A nanobody against the divalent-cation tolerance protein CutA

The site on CutA from Actinomycetes mixes acidic side chains with aromatic rings and exposed backbone. The chemical problem is to cover the rings while repaying the polar groups for the water they lose. The structures and binding outcomes described here are all predictions, with no experimental measurement behind them.

Target sequence: MTAENVVVTTTTDSEDAARSLAAGAIEARLGACAQVLGPVTSVYRWEGAVQTEPEWRVEIKTTARRSEELTAHLLEHHTYDTPEVITTPITGGSPAYLSWLAEETR

Starting nanobody (VHH): DVQLVESGGGLVQAGGSLRVSCAASGRTLLITATGWFRQAPGKEREFVAAIRLRTGTTYYADSVKGRFTISRDSAKNTVYLQMNSLKPEDTAVYYCAAASSYKPSDPTVEENYAYWGQGTQVTVSS

The two are predicted to dock like this:
Amino acid sequence: MTAENVVVTTTTDSEDAARSLAAGAIEARLGACAQVLGPVTSVYRWEGAVQTEPEWRVEIKTTARRSEELTAHLLEHHTYDTPEVITTPITGGSPAYLSWLAEETR
Amino acid sequence: DVQLVESGGGLVQAGGSLRVSCAASGRTLLITATGWFRQAPGKEREFVAAIRLRTGTTYYADSVKGRFTISRDSAKNTVYLQMNSLKPEDTAVYYCAAASSYKPSDPTVEENYAYWGQGTQVTVSS
């Protein structure tokens, strides 16, 4: 079935950019909680060459209802030419946390 | 897998205007930025203008600021360079170039562009 809650994930090239994206999403009430992880090692192929570089990941918990608007917000504020913004369903969780998540993204 | 075709070049008198076009075909979703470069006889190819397609951010060489405008029509996969107040010094072959980038790269560096058109001649008479 369709998940009511989701994690929206994006990646950027500095901790400051990641913190800015996280803060903006929360301040706009488009997410309830955002976590900045990094540096992570990204391995990917681009234009025929394998790249290895540090990046910073932002994970934003929100409701499915807000996820399209959150995605648009992240794209608007992202600097990459081909930004990663992906949505993963939350298939369950502690009830008090999920209730708070829904309240903060109303 | 990306082809670029320039058009719209020609002869124009100083002070006049001309619009050159860059039509993209093939795997156009790969294109993240489009730039214009020019090469006058006996000179090195130089940056003129660029646009990042997702954000719409534009860049201009100092020599053309205020006179040239880069724009796009995403429905037609076409980028335009409107050239106003033309000077004889603007005489050159104008090349369209396209980049496919993950992170923003310097749009003035021609090595950052993977695809190139064959060029269109612009001649400005005095």

Residues are numbered sequentially along each chain, without an antibody numbering scheme. The nanobody meets the target through Thr32 in CDR1, Arg52 and Arg54 in CDR2, and Ser100 to Pro104 in CDR3. All replacements are in the nanobody. Each variant is made from and compared with the reference, the best design so far, which is initially the starting sequence.

Variant 1, p.Tyr102Arg. In CDR3, Tyr102 lies against target Tyr44, Trp46, Glu55, Tyr80 and Thr82, hydrogen-bonds to Glu55, and pairs its backbone with that of Asp81 and Thr82. The replacement is predicted to improve binding and becomes the reference. Arginine keeps the backbone pairing and the aromatic contacts, hydrogen-bonds to Tyr44, and forms salt bridges with Glu53 and Glu55. It probably suits this spot because its long stem can rest on the rings while its charged tip reaches the acids.

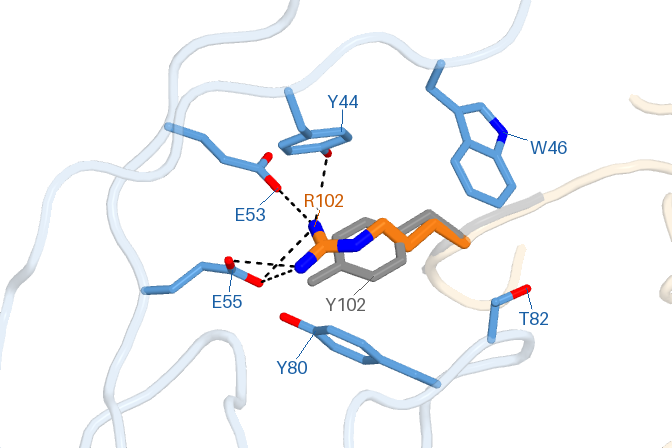
The p.Tyr102Arg replacement, with the old side chain in gray, the new one in orange, and target Tyr44, Trp46, Glu53, Glu55, Tyr80 and Thr82 in blue. Each close-up shows one of several predicted models, with close polar atoms joined by dashes; the text goes by what most predictions agree on, which may be fewer bonds.

Variant 2, p.Lys103Gly. Lys103, the next CDR3 residue, touches target Asp13 and Tyr80 and forms a salt bridge with Glu53. Predicted affinity falls sharply, and the reference stands. The variant cannot be placed reliably on the target, so its contacts are unknown. Glycine removes both the charge and the hydrocarbon stem and may also loosen the loop; any of these could contribute.

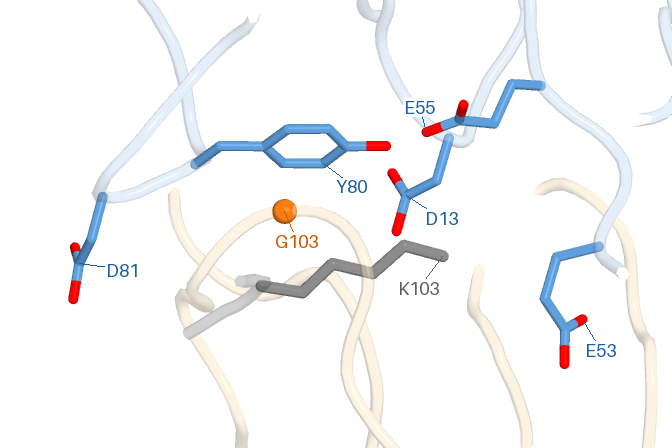
Position 103 in p.Lys103Gly, with target Asp13, Glu53, Glu55, Tyr80 and Asp81.

Variant 3, p.Pro104Arg. Pro104 in CDR3 rests against target Thr79 and Tyr80. Predicted affinity rises, and the new reference carries both Arg102 and Arg104. The added arginine stays against Thr79, hydrogen-bonds to it and forms a salt bridge with Asp13. Nearby, nanobody Ser101 gains close contact with target Asp81, and Lys103 gains a backbone hydrogen bond to it. Ser100 loses its backbone bond to target Trp46, and Arg102 leaves Tyr80. Pairing with another acid is the likely benefit, though adjustment of the loop may share in it.

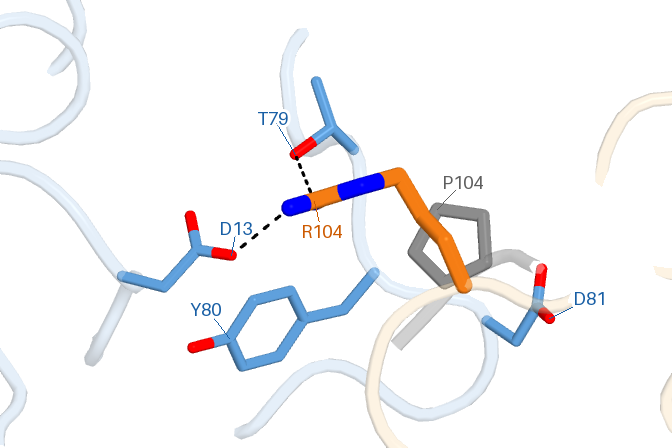
The p.Pro104Arg replacement beside target Asp13, Thr79, Tyr80 and Asp81.

Variant 4, p.Arg102Ile. In the reference, Arg102 contacts target Tyr44 and Trp46, hydrogen-bonds to Tyr44 and bridges to Glu53 and Glu55. Isoleucine is predicted to impair binding severely and is not kept. It preserves the backbone pairing and touches Tyr44, Trp46 and Tyr80, but the side-chain hydrogen bond and salt bridges disappear. Nanobody Arg104 also loses its bonds to target Asp13 and Thr79. Covering the rings seems a poor substitute for engaging the acids.

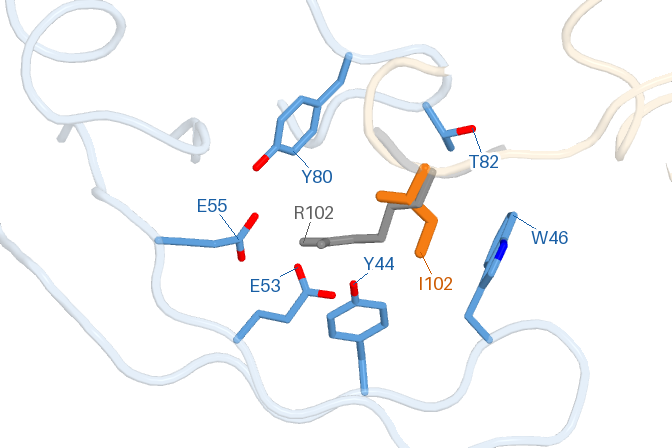
The p.Arg102Ile replacement among target Tyr44, Trp46, Glu53, Glu55, Tyr80 and Thr82.

Variant 5, p.Ser101Gly. Ser101 in CDR3 sits against target Asp81 and hydrogen-bonds to it, while its backbone bonds to Thr82. Predicted affinity drops steeply, so serine stays. Glycine retains the Thr82 bond but loses the Asp81 contacts, and nanobody Ser100 picks up hydrogen bonds to target Trp46 and Glu47. The missing hydroxyl may matter in this setting, but the contacts alone do not account for so large a drop.

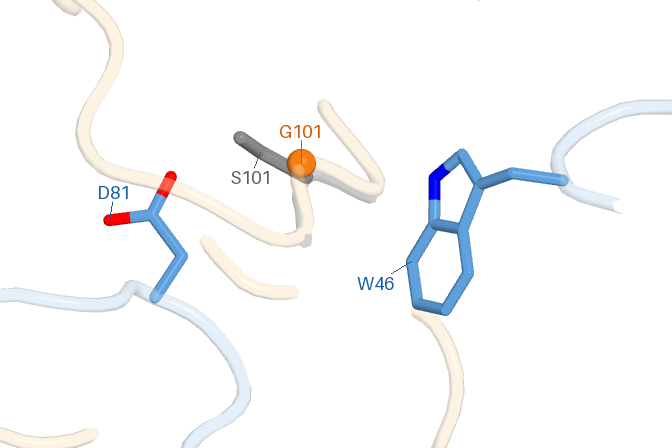
The p.Ser101Gly replacement next to target Trp46 and Asp81.

Variant 6, p.Ser101Gln. The same serine, whose hydroxyl bonds to target Asp81, gives way to a longer polar residue. This is predicted to impair binding, and the reference is unchanged. Glutamine touches Asp81 and keeps the backbone bond to Thr82, but makes no hydrogen bond to the acid. Nanobody Ser100 regains its backbone bond to target Trp46, while Arg104 loses its bonds to Asp13 and Thr79. The extra length may shift the loop.

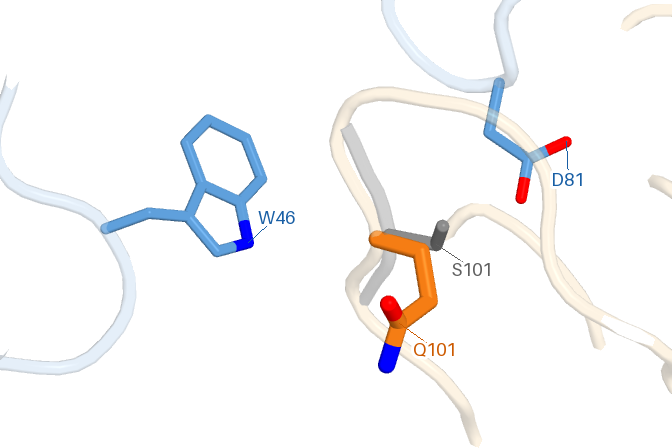
Target Trp46 and Asp81 beside the p.Ser101Gln replacement.

Variant 7, p.Thr32Ile. Thr32 in CDR1 lies against target Asp81. Predicted affinity falls, and threonine is retained. Isoleucine touches the same residue, so the contacts do not explain the difference. A larger, wholly nonpolar group may be a less suitable neighbour for a carboxylate.

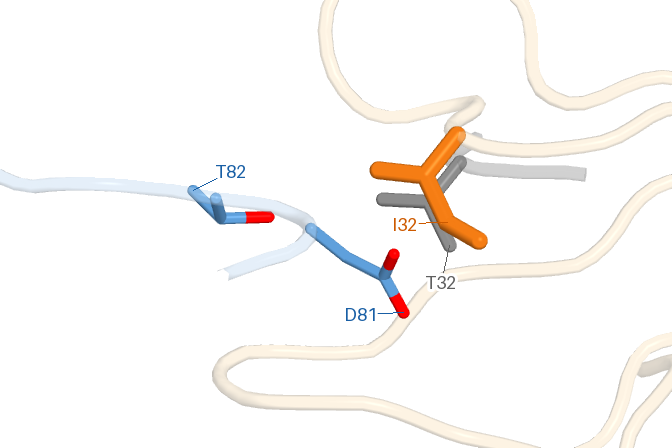
The p.Thr32Ile replacement near target Asp81 and Thr82.

Variant 8, p.Thr32Lys. Lysine takes the place of the threonine that touches target Asp81. A large loss of affinity is predicted, and the variant is set aside. No dependable bound arrangement emerges. Although a positive charge could in principle pair with Asp81, nanobody Arg52 already does so, and there may be too little room for another long cation.

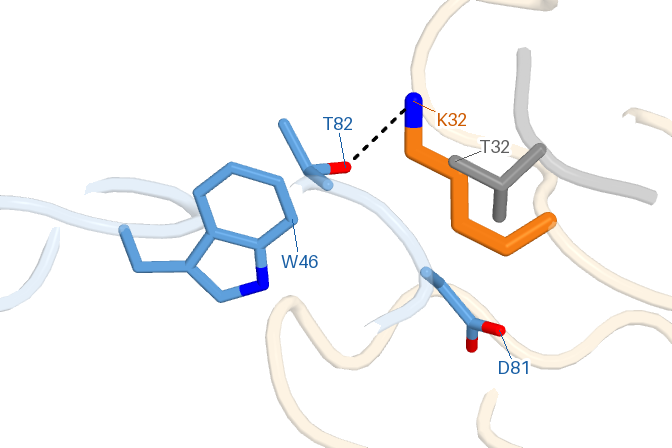
Position 32 in p.Thr32Lys, with target Trp46, Asp81 and Thr82.

Variant 9, p.Thr32Asn. Thr32, still in contact with target Asp81, is exchanged for a small amide. The change is predicted to impair binding and is not carried forward. Asparagine keeps that contact and adds a hydrogen bond to Thr82. Nanobody Ser100 gains bonds to target Trp46 and Glu47, while Ser101 loses its close fit against Asp81. Added hydrogen bonds do not guarantee a better prediction; threonine's compact shape may simply fit best among the residues tried.

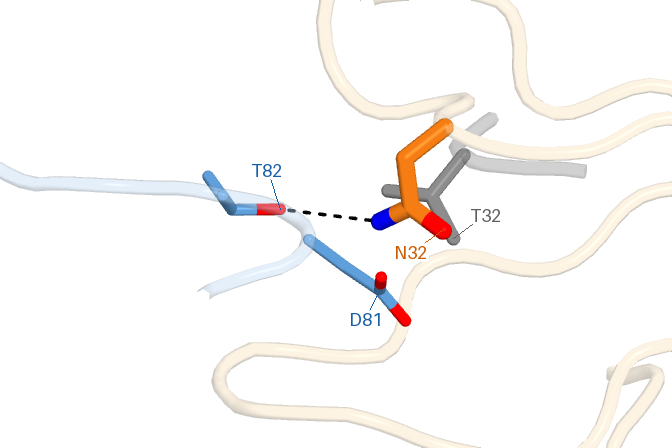
The p.Thr32Asn replacement, with target Asp81 and Thr82.

Variant 10, p.Arg102Val. Arg102 reaches past target Tyr44 and Trp46 to Glu53 and Glu55. With valine, predicted affinity falls a long way, and arginine remains. The position of the nanobody is too uncertain to assign contacts. Valine is short and uncharged and, like isoleucine, branches next to the backbone, so it probably offers little to the acids and may fit awkwardly.

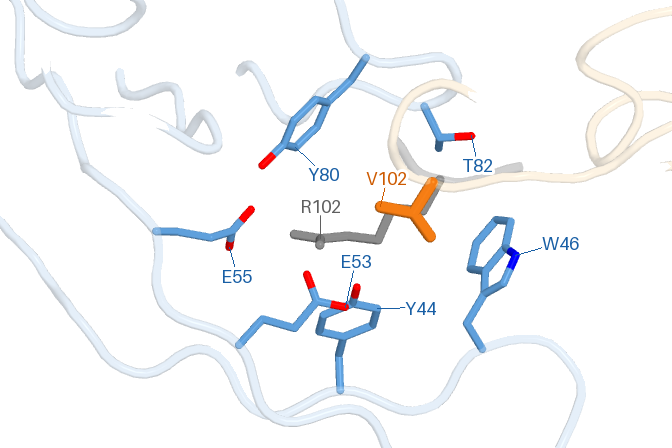
Position 102 in p.Arg102Val, with target Tyr44, Trp46, Glu53, Glu55, Tyr80 and Thr82.

Variant 11, p.Arg52Lys. Arg52 in CDR2 forms a salt bridge with target Asp81. Lysine is predicted to improve binding and joins Arg102 and Arg104 in the reference. It preserves the salt bridge and also settles closely against Asp81. Its smaller charged end may fit more easily around an acid that CDR1 and CDR3 also approach.

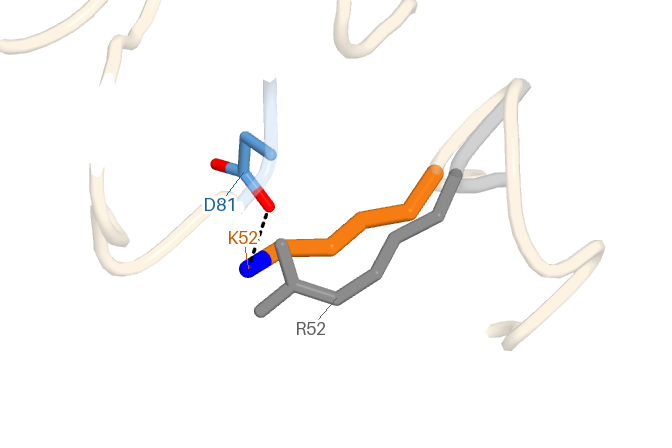
The p.Arg52Lys replacement facing target Asp81.

Variant 12, p.Ser101Asp. In the new reference, Ser101 still touches and hydrogen-bonds to target Asp81. Predicted affinity falls, and the reference holds. Aspartate keeps the backbone bond to Thr82 but puts its negative charge close to that of Asp81. Nanobody Ser105 loses a backbone bond to target Asp81, while Ser100 gains one to Trp46. Repulsion between the carboxylates is the likely cost.

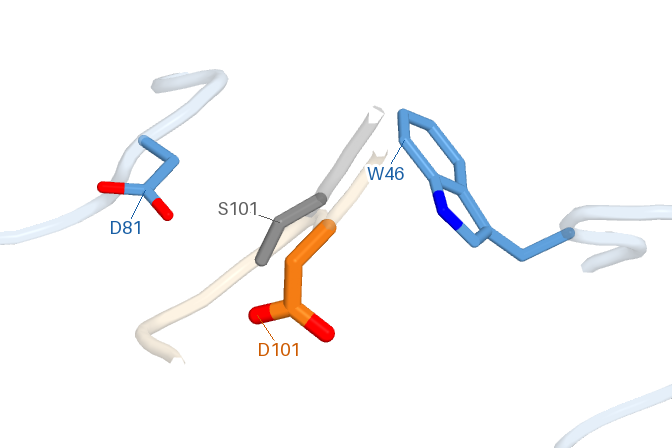
The p.Ser101Asp replacement alongside target Trp46 and Asp81.

Variant 13, p.Arg102His. Arg102 combines contact with target Tyr44 and Trp46, a hydrogen bond to Tyr44, and salt bridges to Glu53 and Glu55. Histidine is predicted to impair binding and is not adopted. It keeps the aromatic contacts, the Tyr44 bond and the backbone pairing, and also touches Tyr80. The salt bridges are absent, which suggests that a shorter, mostly neutral ring cannot serve the glutamates as arginine does.

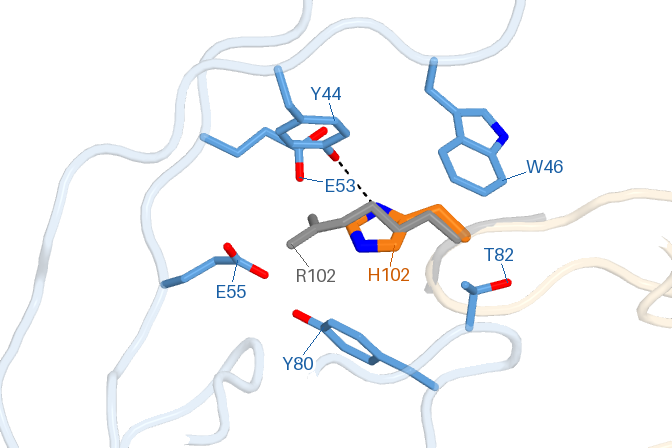
The p.Arg102His replacement amid target Tyr44, Trp46, Glu53, Glu55, Tyr80 and Thr82.

Variant 14, p.Ser101Gly. The serine that bonds to target Asp81 is again replaced by glycine, now with Lys52 in the nanobody. Predicted affinity is essentially unchanged, and the reference keeps serine. As in variant 5, glycine loses the Asp81 contacts and retains the backbone bond to Thr82, but this time Ser100 gains no new bonds. The backgrounds differ only at position 52, so lysine may make the hydroxyl dispensable, although variability in the predictions could also contribute.

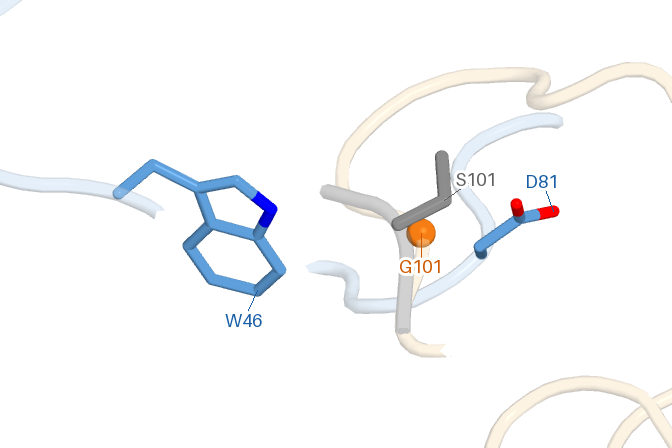
The p.Ser101Gly replacement with target Trp46 and Asp81.

Variant 15, p.Arg54Asp. Arg54 in CDR2 hydrogen-bonds to the backbone of target Leu75, His78 and Tyr80 and lies against Pro83. The replacement is predicted to impair binding greatly, and arginine is kept. Aspartate loses these contacts and brings a like charge near Asp81. Nanobody Lys52 loses its close fit against that acid and Ser105 its backbone bond to it, while Ser100 gains a bond to target Trp46. Arginine probably suits the carbonyls where the target's helix gives way to a loop; aspartate cannot donate hydrogen bonds to them and adds repulsion.

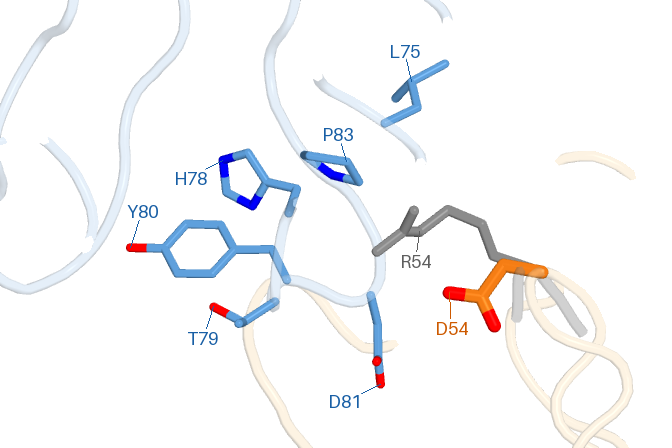
The p.Arg54Asp replacement with target Leu75, His78, Thr79, Tyr80, Asp81 and Pro83.

Variant 16, p.Arg102Leu. Arg102 spans target Tyr44 and Trp46 and the acids Glu53 and Glu55. Predicted affinity falls with leucine, leaving the reference in place. Leucine touches Tyr44, Trp46 and Thr82 and maintains the backbone pairing, and nanobody Ser100 comes against target Trp46. The salt bridges and the Tyr44 hydrogen bond are lost. The penalty is milder than with isoleucine or valine, perhaps because leucine branches farther from the backbone, though those variants had a different reference.

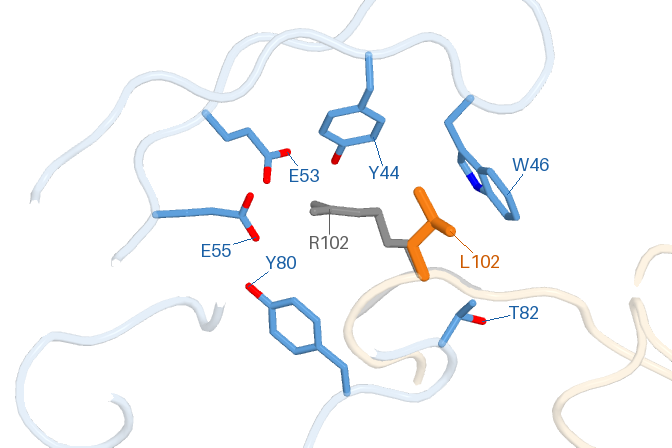
Target Tyr44, Trp46, Glu53, Glu55, Tyr80 and Thr82 around the p.Arg102Leu replacement.

Variant 17, p.Arg102Glu. The arginine that lies on target Tyr44 and Trp46 and pairs with Glu53 and Glu55 is exchanged for an acid. Predicted affinity falls drastically, and the reference stands. No trustworthy model of the complex results. In the reference geometry, the new carboxylate would face the target's glutamates, making repulsion a plausible cause.

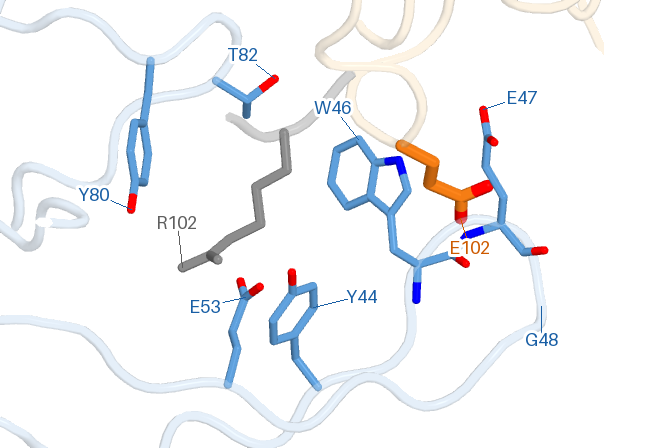
The p.Arg102Glu variant laid onto the earlier design's pose, with target Tyr44, Trp46, Glu47, Gly48, Glu53, Tyr80 and Thr82.

The best design overall carries p.Arg52Lys, p.Tyr102Arg and p.Pro104Arg. It is predicted to bind far better than the starting nanobody, and its modelled interface is of moderate confidence.

Final sequence: DVQLVESGGGLVQAGGSLRVSCAASGRTLLITATGWFRQAPGKEREFVAAIKLRTGTTYYADSVKGRFTISRDSAKNTVYLQMNSLKPEDTAVYYCAAASSRKRSDPTVEENYAYWGQGTQVTVSS

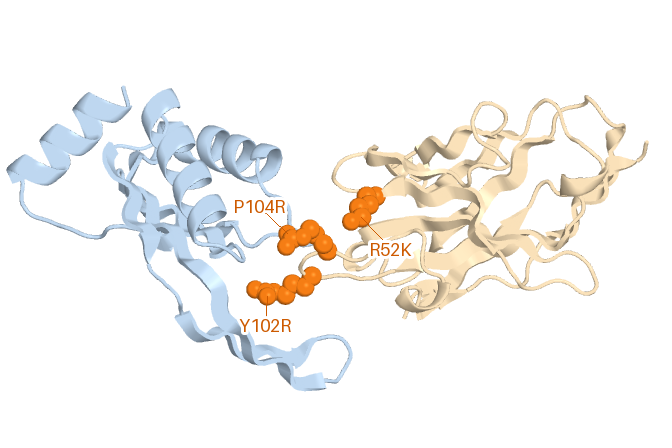
The whole final complex, with the target in pale blue, the nanobody in pale orange, and side chains that differ from the start as orange spheres.

For this target, the predictions favor long, positively charged side chains with specific partners. In CDR3, arginine at 102 lies against target Tyr44 and Trp46 and reaches Glu53 and Glu55. Lysine at 103 contacts Tyr80 and pairs with Glu53, and arginine at 104 engages Asp13 and Thr79. Backbone hydrogen bonds from this loop to target Asp81 and Thr82 underlie the arrangement. In CDR2, lysine is favored over arginine at 52 for pairing with Asp81, while arginine at 54 bonds to the backbone of Leu75, His78 and Tyr80.

Small residues are favored at the other positions beside target Asp81: threonine at 32 and serine at 101, where glycine is tolerated only in the Lys52 background. The predictions argue against acids at 54, 101 or 102, glycine at 103, glutamine at 101, and neutral residues at 102, especially valine and isoleucine. They also disfavor isoleucine, asparagine and above all lysine at 32, so even on this acidic surface, added positive charge appears useful only where it fits.